Scientist: What surface does this binder cover? The target is a peptidase M15C domain-containing protein from a hydrothermal vent metagenome, with the sequence MASRLVSDLVPAVARAAMAHIDLCRYDGIEIIDYCTYRSEKEQARLYEIGRTEPGRIVTYARPGKSFHQYRVARDIVPLVNGKAIWDDDVLWERVGRLGEAVGFEWSGRWERFRERPHFQITAGLRIDEISEMTSAQVENVIERWYKNHELLKTVELAEARLIGEKEII

The starting design, an 86-residue minibinder, is MSDEEFRALVEKFLEVLERYKEARRRAKEAARRGDPRLERLRRRERRLRRLALYYFIAIVFNAYFGNPAYVGEVERLTELHNRVEA

The predicted pose of the binder on its target:
């Protein structure tokens, strides 16, 4: 069974997940993580659904080929009055943008293999690169990515644009 | 980020939040009166809300990627913002 714990993400991604949750809460939106770490064995089981096992296909990633296996991806869902909301486009866009603001790549932007609940931070690592790395090596790459101003630069640019608008006010 | 710099960031957020609160009040009054300036007032309200959000993003980033002692400030500032919107 896949983990639902933010603490099962590599530390930098866990901090980003907590930041995403707090940004959503600030914006009046509750979200929960329902999948974080997923083992190779669990990925293999899911891969067979809709292929050798009954049901609809639930994943296109073979075992070893899901970023969930490398602790850098999470699936989330917003709750309204304790109920998961799967199909509110405006709500999902708000949640997606807040995740992007703290460094997540949001699969809701993808044309292929779109999975609206899916958020990941790979620091540009491909699956064939990350699969050769330990969790400690993955953490170091992601932590360095944050230190190199990628996120801070985005915030500075957004702030500069809003300061320009403030001057019109 | 130093404690002094973080405190300055929080003070900027609080300044913007007060301006947002006032803009929200003015837009509500204008709506009740049928004031023809309503859309201009709502535009200012939205811009201030966005500016507060960007300061809050910076605060959250420095709490989780700088000094975790600041996480208590994130919770406090969230409650202040949500009270303005209640």
């Amino acid at each position: 069974m896949a983990s639902r714990l933010v603490s099962d993400l590599v530390p930098a991604v866990a901090r980003a997940a907590m930041a995403h949750i707090d940004l959503c809460r600030y914006d009046g939106i509750e979200i929960i993580d329902y999948c974080t770490y997923r083992s190779e064995k669990e990925q293999a089981r899911l891969y067979e659904i809709g292929r050798t096992e009954p049901g609809r296909i639930v994943t296109y990633a073979r075992p070893g080929k899901s970023f969930h296996q490398y602790r850098v991806a999470r699936d989330i869902v917003p709750l309204v009055n304790g109920k998961a909301i799967w199909d509110d486009d405006v709500l999902w866009e708000r949640v997606g943008r807040l995740g992007e603001a703290v460094g997540f790549e949001w699969s809701g932007r993808w044309e292929r293999f779109r999975e609206r609940p899916h958020f990941q931070i790979t620091a540009g690592l491909r699956i064939d690169e990350i699969s050769e790395m330990t969790s400690a090596q993955v953490e170091n790459v992601i932590e360095r990515w944050y230190k190199n101003h990628e996120l801070l630069k985005t915030v500075e640019l957004a702030e500069a644009r809003l300061i320009g608008e403030k001057e019109i006010i | 980020m130093s404690d002094e710099e973080f405190r300055a960031l929080v003070e900027k957020f609080l300044e913007v939040l007060e301006r947002y609160k006032e803009a929200r009040r003015r837009a509500k009054e204008a709506a009740r009166r049928g004031d023809p300036r309503l859309e201009r007032l709502r535009r200012r309200e939205r811009r201030l809300r966005r500016l507060a959000l960007y300061y809050f993003i910076a605060i959250v980033f420095n709490a989780y990627f700088g000094n975790p002692a600041y996480v208590g400030e994130v919770e406090r500032l969230t409650e202040l913002h949500n009270r303005v919107e209640a």

Colleague: It covers a mostly helical patch, where the target's A19, L23 and Y26 offer nonpolar surface beside the acidic D22 and D27. The binder's second helix makes most of the contacts, helped by its third. All structures and binding effects here are computed, not measured, and may be mistaken.

Scientist: Binder L53 rests against target Y26. Is the L53S variant predicted to hold on as well as the start?

Colleague: No, less well. Serine only grazes Y26, and is probably too small and polar to cover the aromatic ring.

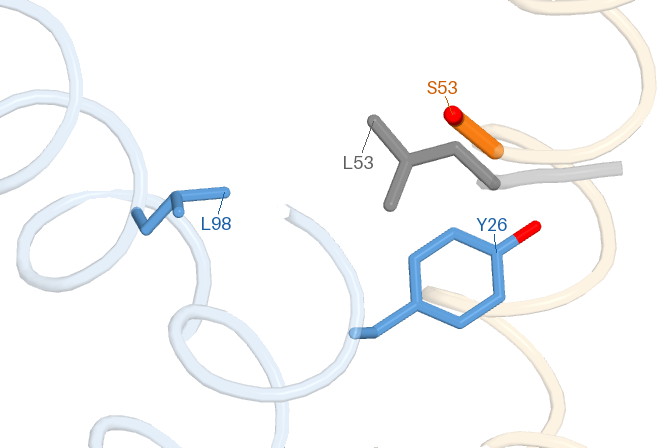
L53S near target Y26 and L98, with the old side chain gray, the new one orange and target residues blue. Dashes in these pictures mark polar contacts in a single prediction; the discussion ignores those that don't recur across predictions.

Scientist: Binder A58 touches target V155. Is predicted binding better with A58L?

Colleague: No, about the same. Leucine meets target L152 instead, the binder shifts, and its L51 and Y54 lose contacts, perhaps cancelling any benefit. The start remains our working design.

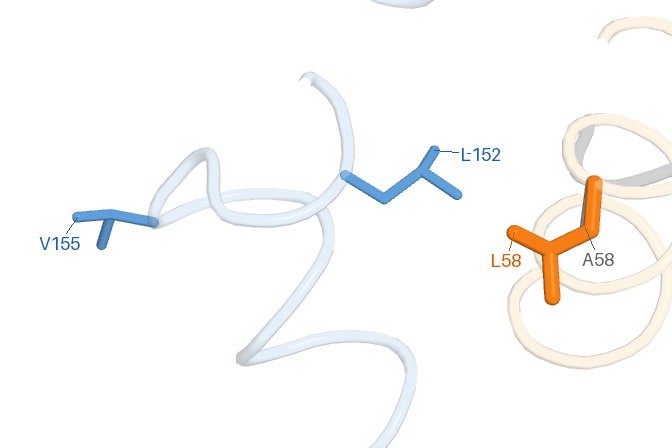
A58L with target L152 and V155.

Scientist: Binder L51 lies against target L162. Is L51V a stronger or weaker binder in the model?

Colleague: Neither. Valine touches target I163 instead, apparently trading one nonpolar contact for a comparable one.

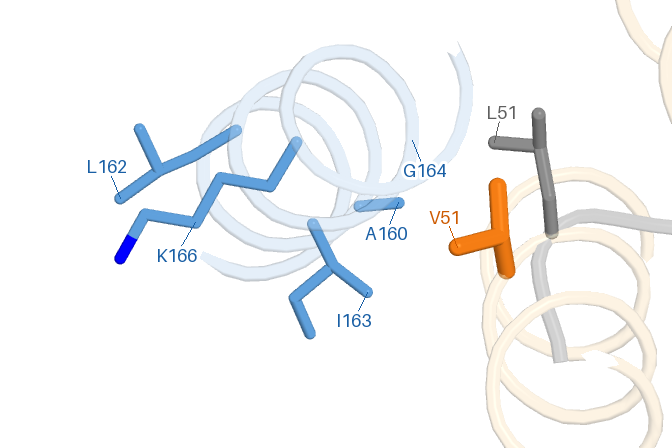
L51V with target residues including L162 and I163.

Scientist: Say we put L53M where leucine meets target Y26. Predicted gain, loss or no real change?

Colleague: No real change. Methionine keeps Y26 and reaches target D27 and L98, while binder F61 loses target L152. Taken with serine, this suggests the position needs nonpolar bulk, though extra reach adds little.

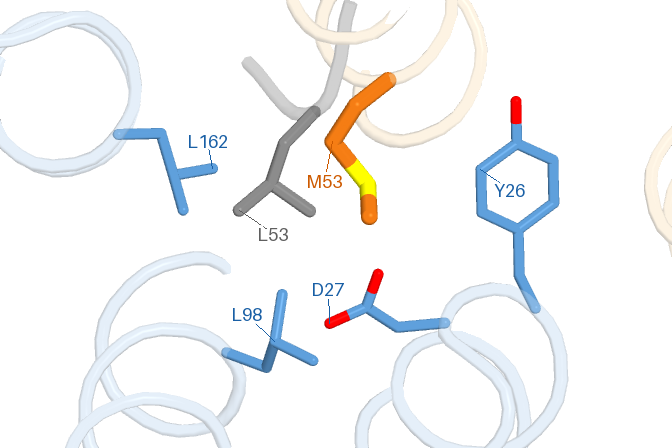
L53M with target Y26, D27, L98 and L162.

Scientist: Binder R49 forms a salt bridge with target D27. Does R49W push predicted affinity up or down?

Colleague: Far down. The model no longer places the binder with confidence, so there are no new contacts to interpret. The swap removes a charge and adds a bulky ring, and this variant alone cannot separate those effects.

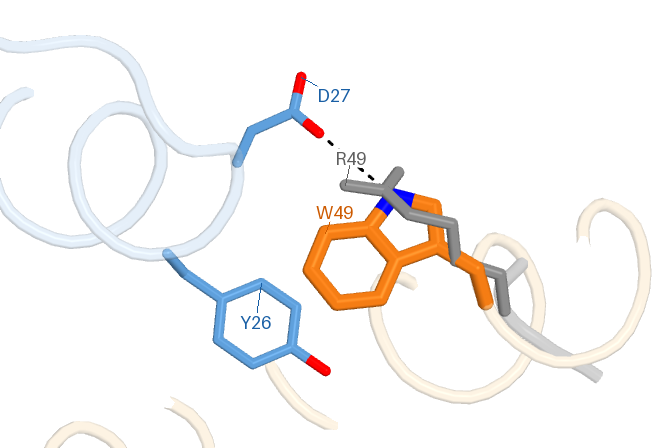
R49W with target Y26 and D27.

Scientist: Binder F61 touches target Y146, L151 and L152. After F61L, is the binder expected to attach better?

Colleague: Yes, better. Leucine keeps L151 and trades the other two for target V102, while binder Y64 gains contact with target R15. A smaller, nonaromatic side chain may fit this hydrophobic spot more comfortably. The working design now carries F61L.

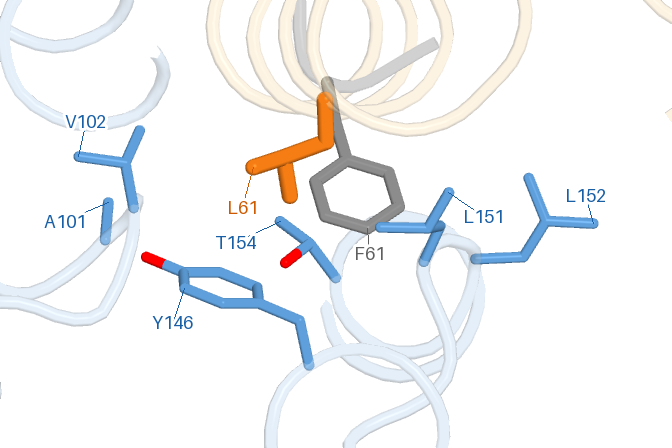
F61L with target residues including V102, Y146, L151 and L152.

Scientist: Binder H81 lies against target Y26 and hydrogen-bonds to both its side chain and backbone. Does the H81L variant hold on as well in the model?

Colleague: No, far less well, and no reliable bound arrangement emerges. Leucine's side chain cannot form either hydrogen bond, which likely explains the loss.

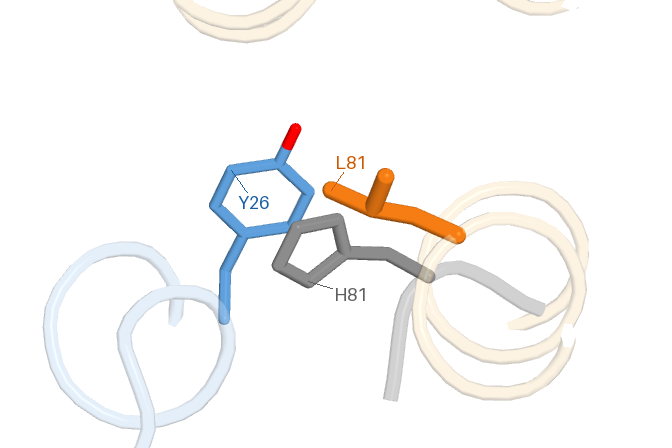
H81L with target Y26.

Scientist: Binder Y64 touches target R15, M18, A19 and D22, with a hydrogen bond to D22 and a backbone one to R15. Is predicted binding better with Y64W?

Colleague: No, about the same. Tryptophan retains both hydrogen bonds and most of the packing, so it seems to do tyrosine's job.

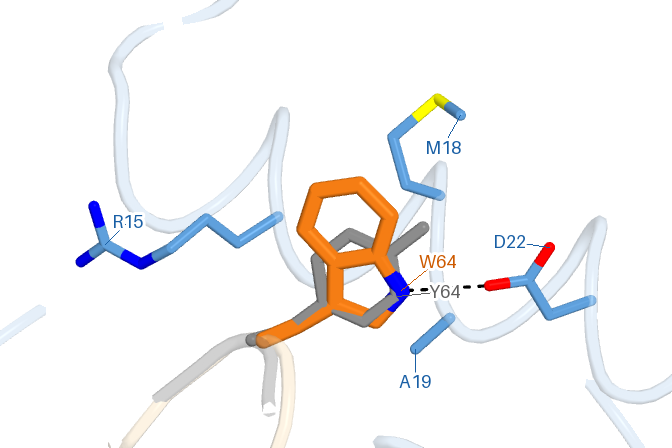
Y64W with target R15, M18, A19 and D22.

Scientist: Back to binder A58, beside target V155. Is A58V predicted to be stronger or weaker than the working design?

Colleague: Neither. Valine touches the same V155, and its extra bulk finds no new partner.

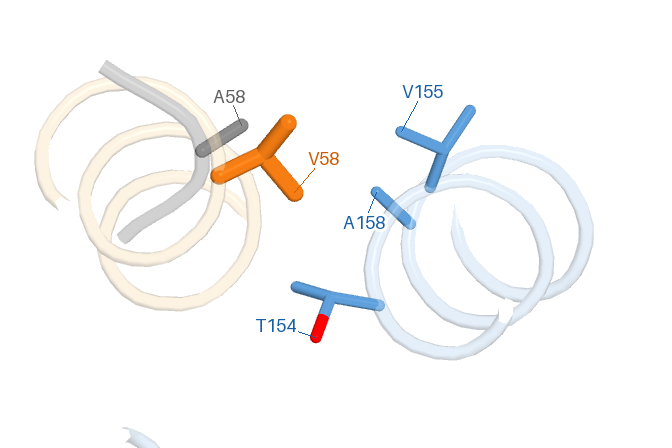
A58V with target T154, V155 and A158.

Scientist: Suppose Y64R replaces the tyrosine that spans target R15 through D22. Gain, loss or no real change in computed binding?

Colleague: A gain. Arginine gives up R15 but still lies along target M18 and A19, and forms a salt bridge with D22. Since both aromatic residues already hydrogen-bond to D22, the charge pairing is the likely advantage. Y64R joins F61L in the working design.

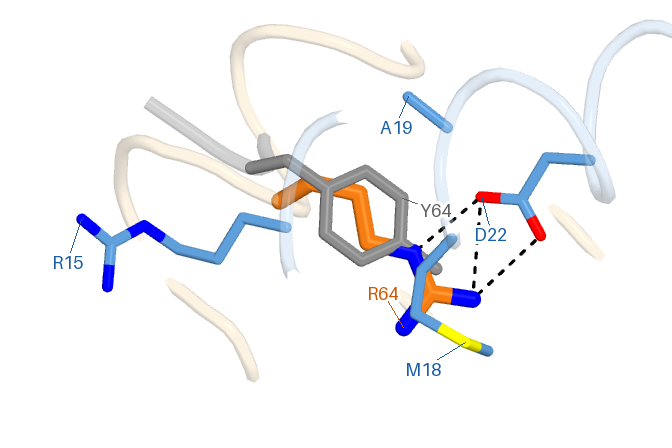
Y64R with target R15, M18, A19 and D22.

Scientist: Binder E39 has no lasting contact with the target. Does E39P move predicted affinity up or down?

Colleague: In neither direction, it seems. Proline makes no lasting contact either. It can disrupt helices, but appears tolerated here.

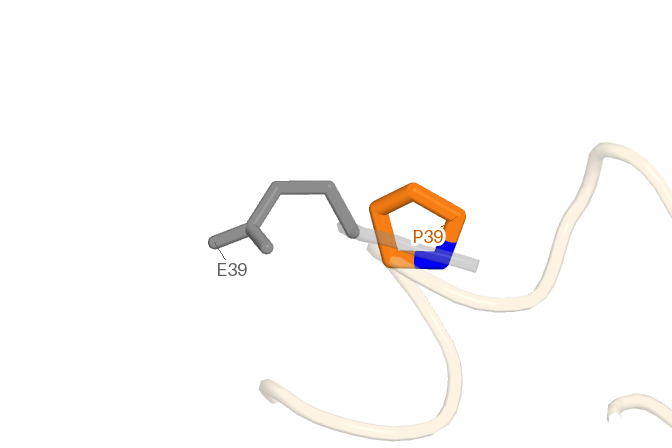
E39P, with no target residue close enough to draw.

Scientist: In this working design, binder A58 no longer touches the target consistently. Is attachment expected to improve after A58K?

Colleague: No, it is about as before. The binder shifts, but lysine finds no stable partner, which may be why its charge counts for little.

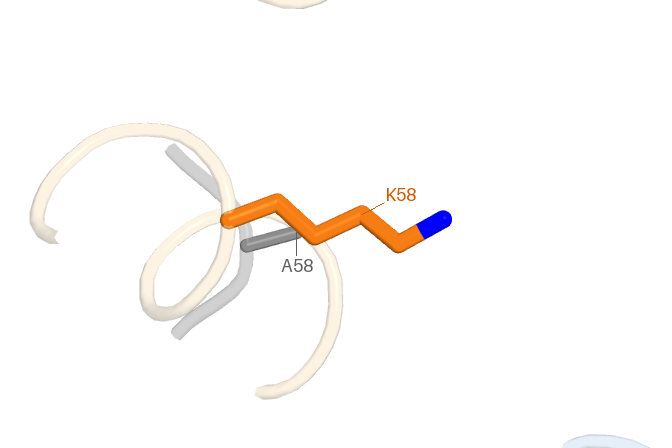
A58K, with no target residue near enough to show.

Scientist: Binder N62 also lacks a regular partner on the target. Is the N62Q variant predicted to hold on as well?

Colleague: Yes, just as well. Glutamine offers the same amide on a longer arm and still doesn't engage the target.

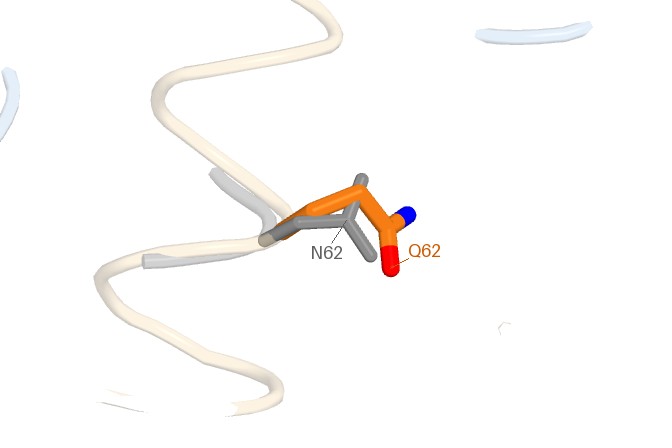
N62Q, with no target residue within drawing range.

Scientist: Binder L48 rests against target I168. Is modelled binding better with L48F?

Colleague: No, about the same. Phenylalanine makes no consistent contact, suggesting that the touch on I168 contributes little.

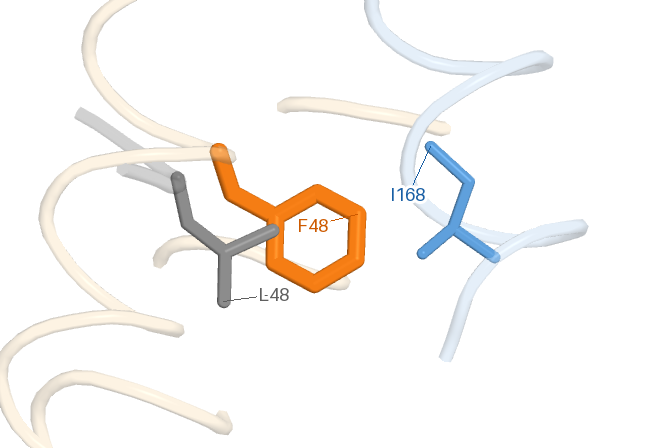
L48F with target I168.

Scientist: Binder R49 still pairs with target D27. Is R49H a stronger or weaker binder in the prediction?

Colleague: Neither; it is equivalent. Histidine has no lasting target contact. Binder H81 also loses its bond to the target Y26 side chain, while binder Y55 gains contact with target L162. So the salt bridge looks dispensable, at least in this working design, and tryptophan's bulk is the likelier trouble with R49W.

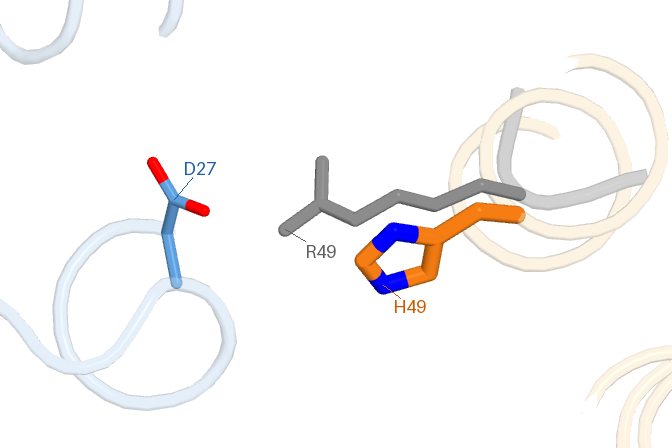
R49H with target D27.

Scientist: Which design comes out best overall?

Colleague: The F61L/Y64R design, which has a confidently modelled interface and is predicted to bind better than the start. Its sequence is MSDEEFRALVEKFLEVLERYKEARRRAKEAARRGDPRLERLRRRERRLRRLALYYFIAIVLNARFGNPAYVGEVERLTELHNRVEA

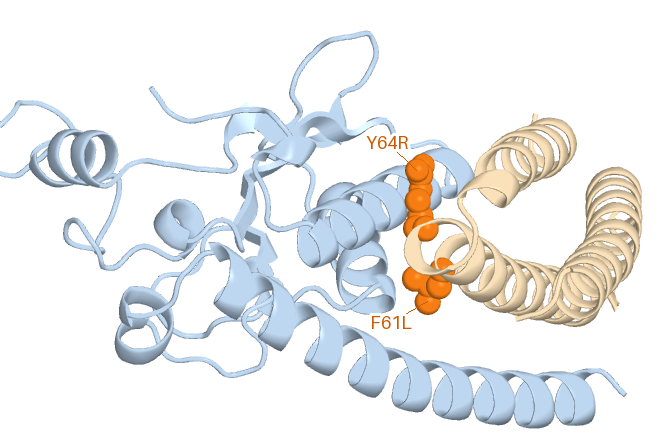
The final complex, with the target pale blue, the binder pale orange and the changed side chains as orange spheres.

Scientist: What does this target want from a binder?

Colleague: The predictions favor nonpolar cover for target A19, L23 and Y26. Binder F13, L53, F56, I57 and V60 supply it, though only position 53 is varied here, and it accepts leucine or methionine. They favor histidine at binder 81 for hydrogen bonding to target Y26, leucine over phenylalanine at binder 61 beside target V102, and arginine at binder 64 to pair with target D22.

Binder positions 39, 48, 51, 58 and 62 tolerate the swaps tried without predicted benefit. The things to avoid are a small polar residue like serine at binder 53, a bulky one like tryptophan at 49, and one like leucine at 81, whose side chain cannot hydrogen-bond.